Redesigning a minibinder against an AraC-type domain

The target was an AraC-type arabinose-binding/dimerisation domain from Bacillota. Its site spanned strands and loops that mixed aromatic side chains with polar groups. All structures and binding effects here were computed, so they are plausible guesses rather than measurements.

Target sequence: MVEQIFKLTGGNDKVVEKVILDENLHYMHVIINQSDGFPEHFTNAVVYMTVVRGIVSLKLSDQDYYAYPAGTVLKIPINTKMVLNNFNPETLELILIKAPPPAELPE

Starting binder, 84 residues: NKALLKKLFKSSPEAKAFYTEQAKKYGAAIALIMVANIFLLFLKEAEKRKGLTDEEQRKLFDKLVKEQKAKYEKNQAENADLLQ

Backbone model:
């Protein structure tokens, strides 16, 4: 078959998975529930983030926190300070694509 | 249930400290959401235990505040570097 097939983990259980890691992009899939989130970090690539379901709360750079509902796609520049949380009762599901992919992974 | 939330919050140093800490970190709007979510958990637990005194309600609310604070901290620690 000419296509490569990848499957996202379904359901509502927490997942952080790197689905595709190739020379063109890194494709990540995230499911987090209420009270879960990722602490402050700086993006290591341009991030294209899709909110598949739920509401993501993001603090980007020196901006205030904003909430983005399902159906939102964000393009976030490289080296952006980010804090990401689910403060809502609905399960949050995100796709994050880094394209171009990070040049190298810190150790 | 707004009156009950105000009563519990007013009588709970733990809830006040939690709100102040979260408001400094995330802002007042998010801190209010976080306290409201704890109160919703309290209502569910209190329904199971009908007949709680005011002090028993306060102790339950304080316990849930402590548990939710710990949950946020644990999740933050577990998730460090996972998006890199």
């Amino acid at each position: 078959m000419v296509e490569q097939i990848f499957k996202l983990t379904g359901g509502n259980d927490k997942v952080v998975e790197k689905v595709i890691l190739d020379e063109n992009l890194h494709y990540m899939h995230v499911i987090i529930n209420q009270s879960d989130g990722f602490p402050e970090h700086f993006t290591n690539a341009v991030v294209y983030m899709t909110v598949v379901r739920g509401i993501v709360s993001l603090k980007l750079s020196d901006q205030d926190y904003y909430a983005y509902p399902a159906g939102t796609v964000l393009k976030i520049p490289i080296n952006t300070k980010m804090v990401l949380n689910n403060f809502n009762p609905e399960t949050l599901e995100l796709i994050l694509i880094k394209a171009p992919p990070p040049a190298e992974l810190p150790e | 249930n707004k009156a009950l939330l105000k009563k519990l919050f007013k009588s709970s140093p733990e809830a006040k400290a939690f709100y102040t800490e979260q408001a400094k970190k995330y802002g007042a709007a998010i801190a209010l959401i976080m306290v409201a979510n704890i109160f919703l958990l309290f209502l569910k637990e209190a329904e199971k235990r009908k007949g709680l005194t005011d002090e028993e309600q306060r102790k339950l609310f304080d316990k849930l505040v402590k548990e939710q604070k710990a949950k946020y901290e644990k999740n933050q620690a577990e998730n460090a570097d996972l998006l890199q």

Initially, the binder's second and third helices covered target Tyr65 and Phe87, its fourth followed target Ser35 through Pro39, and its tail reached target Asn44 and Lys98. Each design made substitutions in the best binder so far, called the parent.

1. Isoleucine went in place of Leu83, a tail residue that lay against target Phe38 and hydrogen-bonded through its backbone to Lys98. This probably left the binder holding less tightly, by prediction. Ile83 touched target Phe38, Pro39 and His41, but the bond vanished and binder Leu82 left Phe38. Branching near the backbone may have shifted the tail.

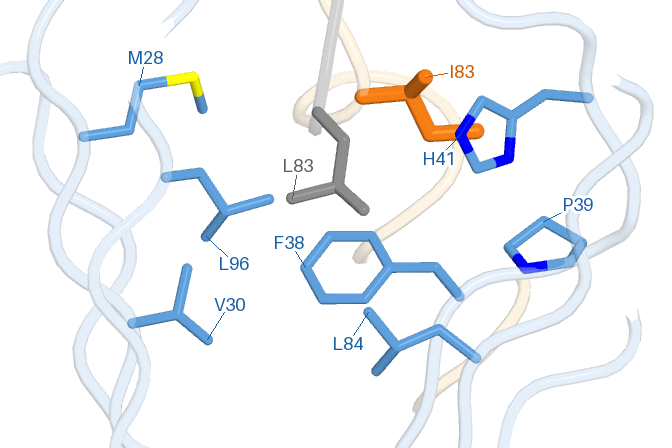
Isoleucine (orange) in place of Leu83 (gray), with target residues including Phe38, Pro39 and His41 in blue. In every panel, a dashed line is a polar contact in that particular model; the discussion ignores those that don't recur across predictions.

2. Glutamine went in place of Ile33, glutamate in place of Gln68 and methionine in place of Gln76. The originals respectively grazed target Phe87, hydrogen-bonded to Ser35 and touched Pro39. The combination merited a look because it improved predicted binding, becoming the parent. Gln33 bonded to target Phe87's backbone, Glu68 kept Ser35, and Met76 covered Gly37 through Pro39. Either added contact could have helped.

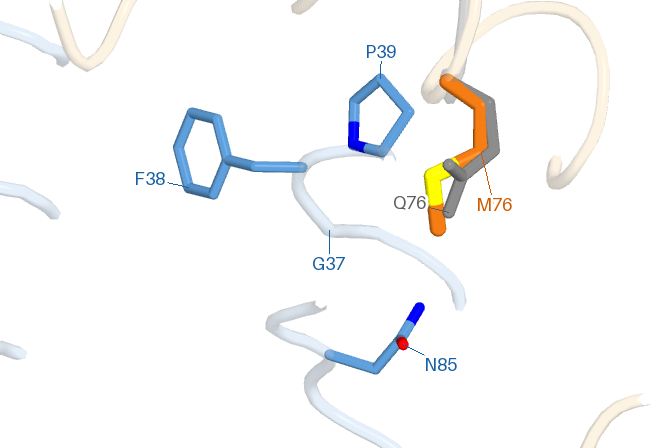
Methionine in place of Gln76, beside target Gly37, Phe38 and Pro39.

3. Arginine went in place of Lys71, which rested on target Ser35 from the fourth helix. Through this substitution, predicted affinity held about steady, and the parent stayed. Arg71 only brushed Ser35, and binder Asn37 lost its hydrogen bond to target Gln34, suggesting neither contact mattered much.

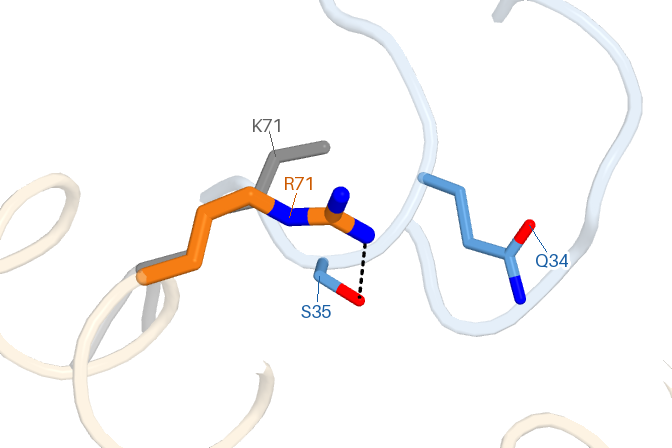
Arginine in place of Lys71, beside target Gln34 and Ser35.

4. Methionine went in place of Leu41, a third-helix residue without lasting target contact. The verdict was better predicted binding, and the substitution was kept. Met41 merely grazed target Gln34, which lost its hydrogen bond to binder Asn37, so the contacts did not explain the gain.

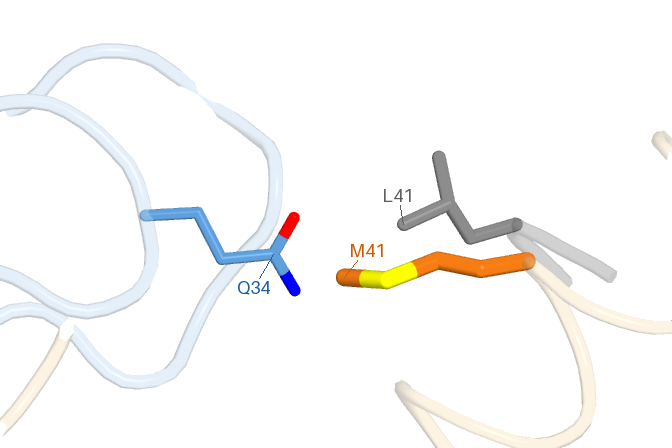
Methionine in place of Leu41, beside target Gln34.

5. Serine went in place of Asn37, isoleucine in place of Leu83 and asparagine in place of Gln84. Asn37 had bonded to target Phe87's backbone, while the tail pair contacted target Lys18, Phe38, His41, Phe42, Asn44 and Lys98. If made, these substitutions would be expected to compromise binding severely. Ser37 kept its bond, but the tail lost those to Phe42 and Lys98, perhaps loosening its hold.

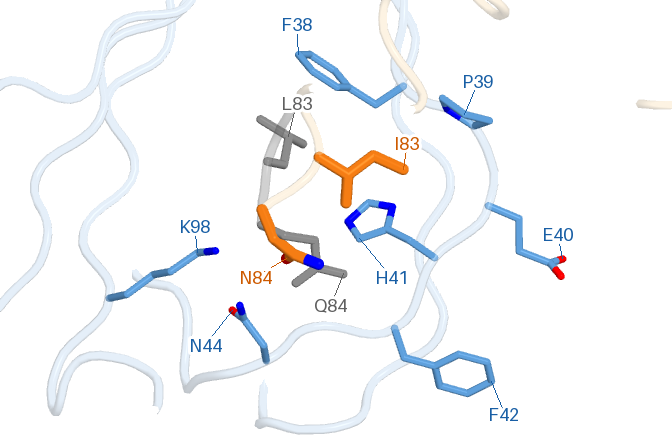
Isoleucine in place of Leu83 and asparagine in place of Gln84, near target Phe38, His41 and Asn44.

6. Alanine went in place of both Tyr26 and Leu32, and glycine in place of Asp81. Only Tyr26 had steady contacts, with target Tyr65 and Phe87. Against the target, this design outperformed the parent in prediction and replaced it. Ala26 retained Tyr65, while binder Leu83 reached target Leu96. Glycine's flexibility may have resettled the tail, although no substitution was tested alone.

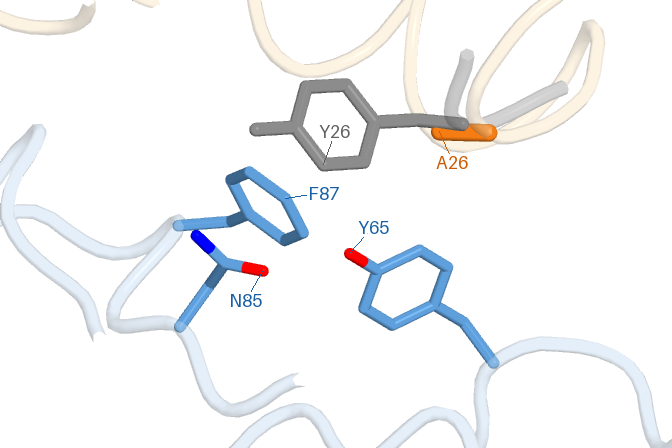
Alanine in place of Tyr26, near target Tyr65 and Phe87.

7. Serine went in place of Gln33, isoleucine in place of Asn79 and tyrosine in place of Gln84. All three had hydrogen-bonded to the target: Gln33 to Phe87; Asn79 to Lys14, Asp36 and Gly37; Gln84 to Phe42, Asn44 and Lys98. The changes left predicted binding far weaker. No reliable placement emerged, possibly because isoleucine's side chain could not replace Asn79's polar network.

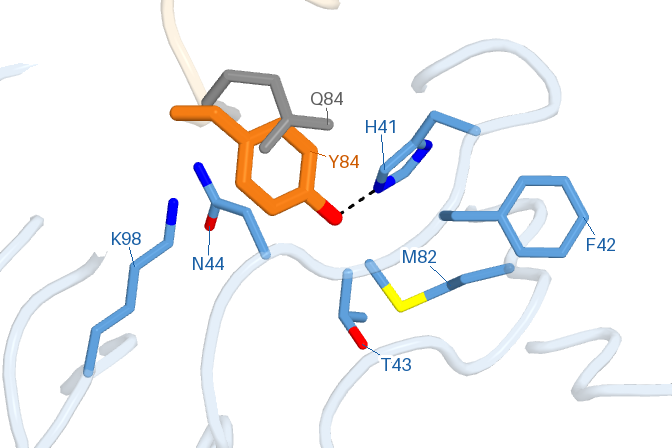
Tyrosine in place of Gln84, with target His41, Phe42 and Asn44.

8. Lysine went in place of Ala17, isoleucine in place of Val35 and alanine in place of Val65, all helical positions without steady target contact. The set deserved attention because it improved modelled binding, and it was carried forward. The new residues also stayed off the interface, but binder Glu68 gained target Gln34, binder Tyr72 and Met76 gained target Asn85, and binder Gln33 largely released target Phe87. The helices may have adjusted their packing.

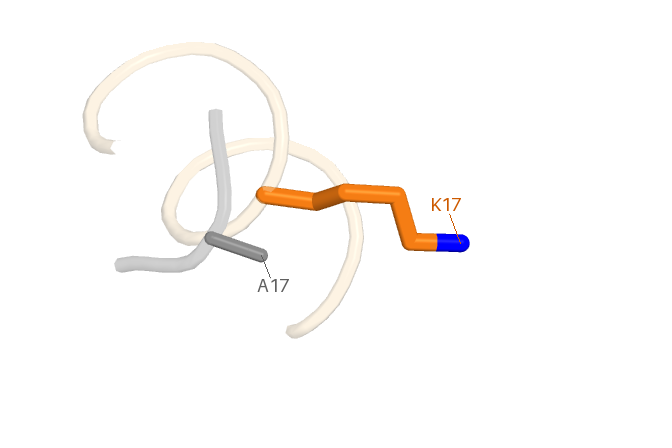
Lysine in place of Ala17, with no target residue near enough to draw.

9. Aspartate went in place of Asn1, asparagine in place of Gln33 and arginine in place of Tyr72. Only Tyr72 had substantial contacts, lying on target Ser35 and Phe87 and hydrogen-bonding to Asn85. With these changes, predicted affinity fell sharply. Arg72 kept the packing without the bond, and binder Asn37 lost its contacts, suggesting a disturbed polar network.

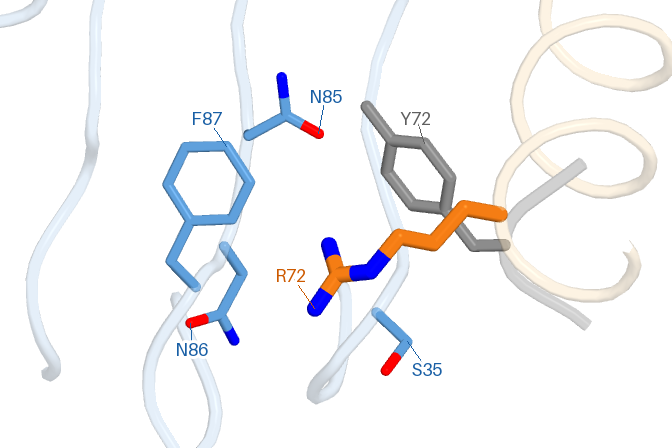
Arginine in place of Tyr72, near target Ser35, Asn85 and Phe87.

10. Valine went in place of Ile30, and threonine in place of both Tyr72 and Met76. Together the originals had covered target Ser35, Gly37 through Pro39, Tyr65, Asn85 and Phe87. The upshot was far worse predicted binding. Val30 lost Tyr65, Thr72 scarcely reached Ser35, and Thr76 kept only Phe38 and Pro39. The shorter side chains probably left the interface underfilled.

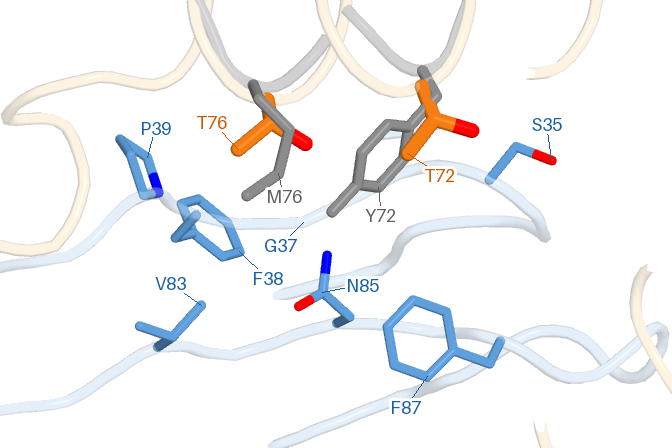
Threonine in place of both Met76 and Tyr72, near target Ser35, Phe38 and Asn85.

11. Alanine went in place of Leu40, phenylalanine in place of Leu82 and arginine in place of Gln84. Leu40 had no steady partner, Leu82 touched target Val16 and Phe38, and Gln84 bonded to target Phe42 and Asn44. If made, these changes would be expected to leave binding essentially untouched, so the parent remained. Phe82 preserved the packing, while Arg84's salt bridge to target Glu104 and backbone bond to Lys18 perhaps offset the lost bonds, including binder Tyr72's to target Asn85.

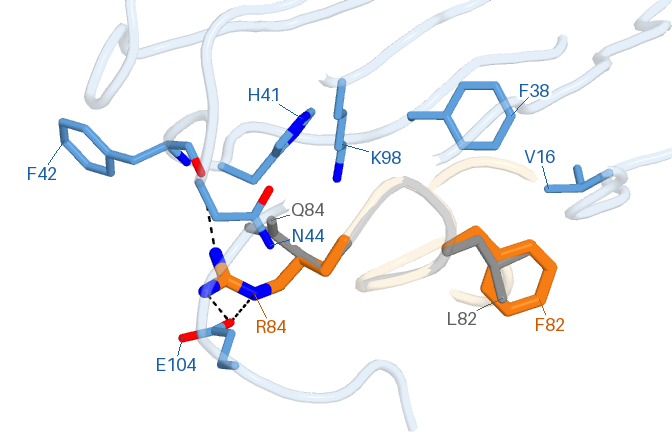
Arginine in place of Gln84 and phenylalanine in place of Leu82, near target Val16, Phe38 and Glu104.

12. Leucine went in place of Glu68, threonine in place of Tyr72 and lysine in place of Met76. Glu68 had hydrogen-bonded to target Gln34 and Ser35, and the others flanked target Asn85. Against the target, the design was predicted to perform far below the parent. Lys76 retained methionine's contacts and bonded to Asn85, but Leu68 lost both bonds, and binder residues 30 and 72 left target Phe87. Those losses likely dominated.

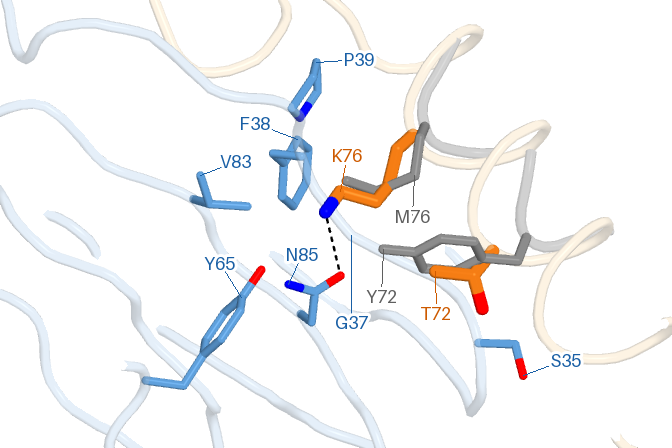
Lysine in place of Met76 and threonine in place of Tyr72, near target Ser35, Phe38 and Asn85.

13. Asparagine went in place of Glu68, serine in place of Lys71 and tyrosine in place of Gln84. Glu68 had held target Gln34 and Ser35, which Lys71 grazed, while Gln84 held target Phe42 and Asn44. This left the modelled binder attached much less tightly. Tyr84 kept the Phe42 bond but not the Asn44 one, Ser71 made no lasting contact, and Asn68 bonded only to Ser35, perhaps being too short to reach Gln34 as well.

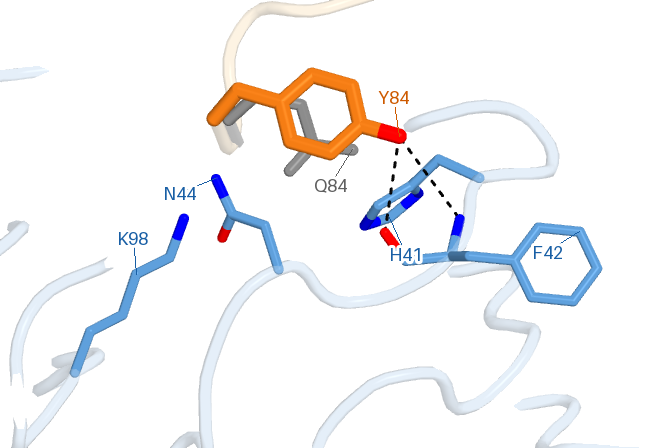
Tyrosine in place of Gln84, near target His41, Phe42, Asn44 and Lys98.

14. Glutamine went in place of Met34, tyrosine in place of Asn79 and methionine in place of Gln84. Met34 had covered target Phe87, Asn79 had bonded to target Lys14, Asp36 and Gly37, and Gln84 to target Phe42 and Asn44. The design was instructive because it greatly impaired predicted binding. It could not be positioned with confidence. As in design 7, losing Asn79 was a plausible cause, though both designs also replaced Gln84.

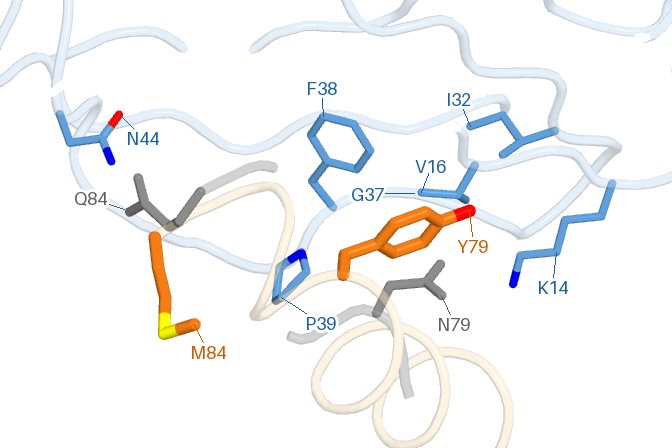
Tyrosine in place of Asn79 and methionine in place of Gln84, with target Lys14, Phe38 and Asn44.

15. Tyrosine went in place of Leu40, histidine in place of Tyr72 and glutamine in place of Leu83. Leu40 lay off the interface, Tyr72 met target Ser35, Asn85 and Phe87, and Leu83 nestled against target Phe38, His41 and Leu96. Through these substitutions, computed affinity dropped steeply. Tyr40 found no partner, His72 bonded only to Ser35's backbone, and Gln83 kept only His41. Binder Gln84's bonds also vanished, suggesting that polar glutamine on a hydrophobic patch unsettled the tail.

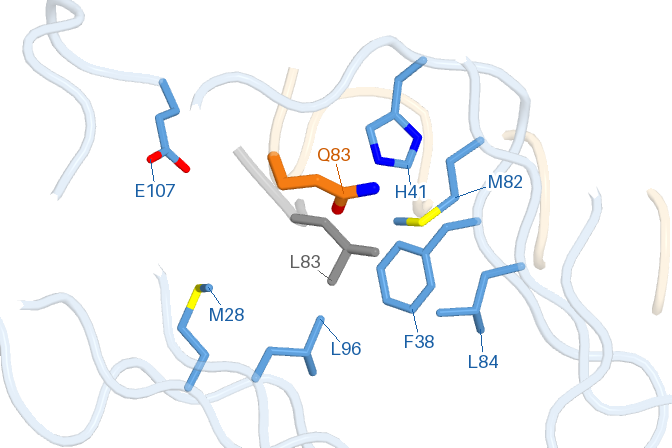
Glutamine in place of Leu83, near target Phe38, His41 and Leu96.

16. Aspartate went in place of Asn37, phenylalanine in place of Tyr72 and glutamate in place of Met76. Asn37 had bonded to target Phe87's backbone and Tyr72 to target Asn85, while Met76 spanned target Gly37 through Pro39. The result was much poorer predicted binding. Asp37 bonded to target Gln34 instead, Phe72 lacked the hydroxyl for Asn85, and Glu76 touched only Pro39. A carboxylate probably suited that largely nonpolar surface poorly.

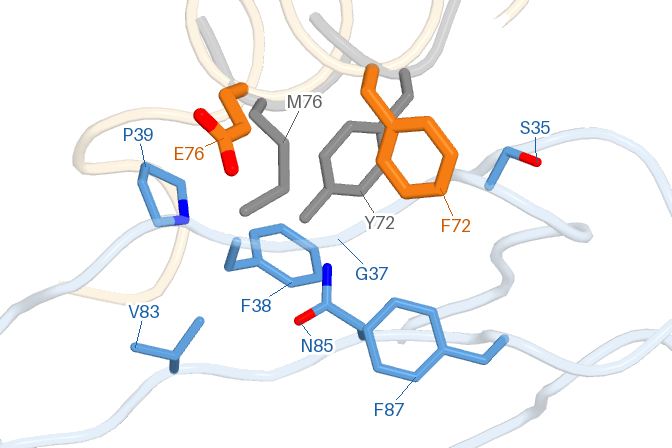
Glutamate in place of Met76 and phenylalanine in place of Tyr72, near target Pro39, Asn85 and Phe87.

17. Valine went in place of Ala26, histidine in place of Tyr72 and phenylalanine in place of Met76. Ala26 had touched target Tyr65, and the others converged on target Asn85. If made, these substitutions would be expected to compromise binding. Val26 added target Phe87 and Phe76 added target Val83, but His72 lacked the Asn85 bond and binder Glu68 lost target Gln34. Extra packing apparently did not compensate.

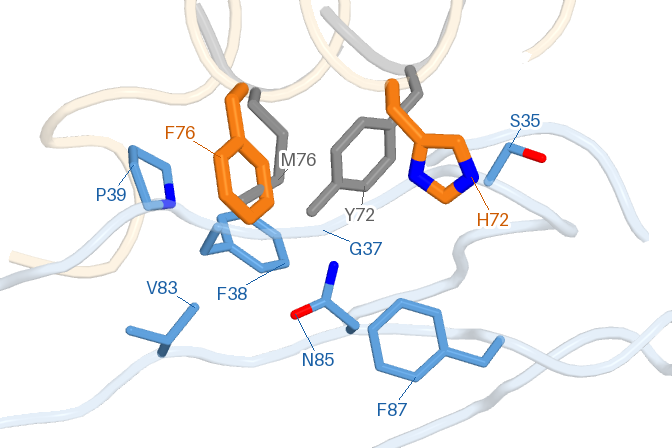
Phenylalanine in place of Met76 and histidine in place of Tyr72, near target Phe38, Val83 and Asn85.

Design 8 was the best overall, with far better predicted binding than the start and a confidently modelled interface. It combined the substitutions of designs 2, 4, 6 and 8.

Final sequence: NKALLKKLFKSSPEAKKFYTEQAKKAGAAIAAQMIANIFLMFLKEAEKRKGLTDEEQRKLFDKLAKEEKAKYEKNMAENAGLLQ

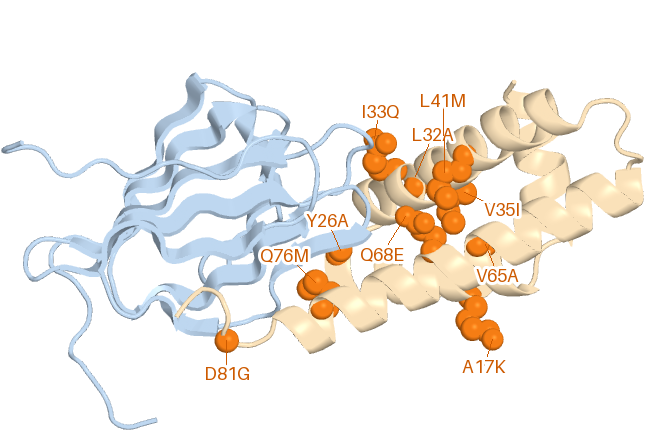
The final complex, with the target pale blue, the binder pale orange and side chains differing from the start as orange spheres.

The predictions favored a fourth helix mixing hydrogen bonds with broad packing: Glu68 at target Gln34 and Ser35, Tyr72 at target Asn85 and Phe87, Asn75 at target Ser35, Met76 across target Gly37 through Pro39, and Asn79 at target Lys14 and Asp36. On one flank, hydrophobic binder Ile30 and Met34 covered target Phe87 while Asn37 bonded to its backbone. On the other, binder Leu82 and Leu83 covered target Phe38, with Gln84 supplying hydrogen bonds.

They disfavored isoleucine at binder position 83. Less certainly, since the substitutions came in groups, they also disfavored replacing Tyr72 or Asn79, a shorter or nonpolar residue at 68, a small or acidic one at 76, and a polar one at 83.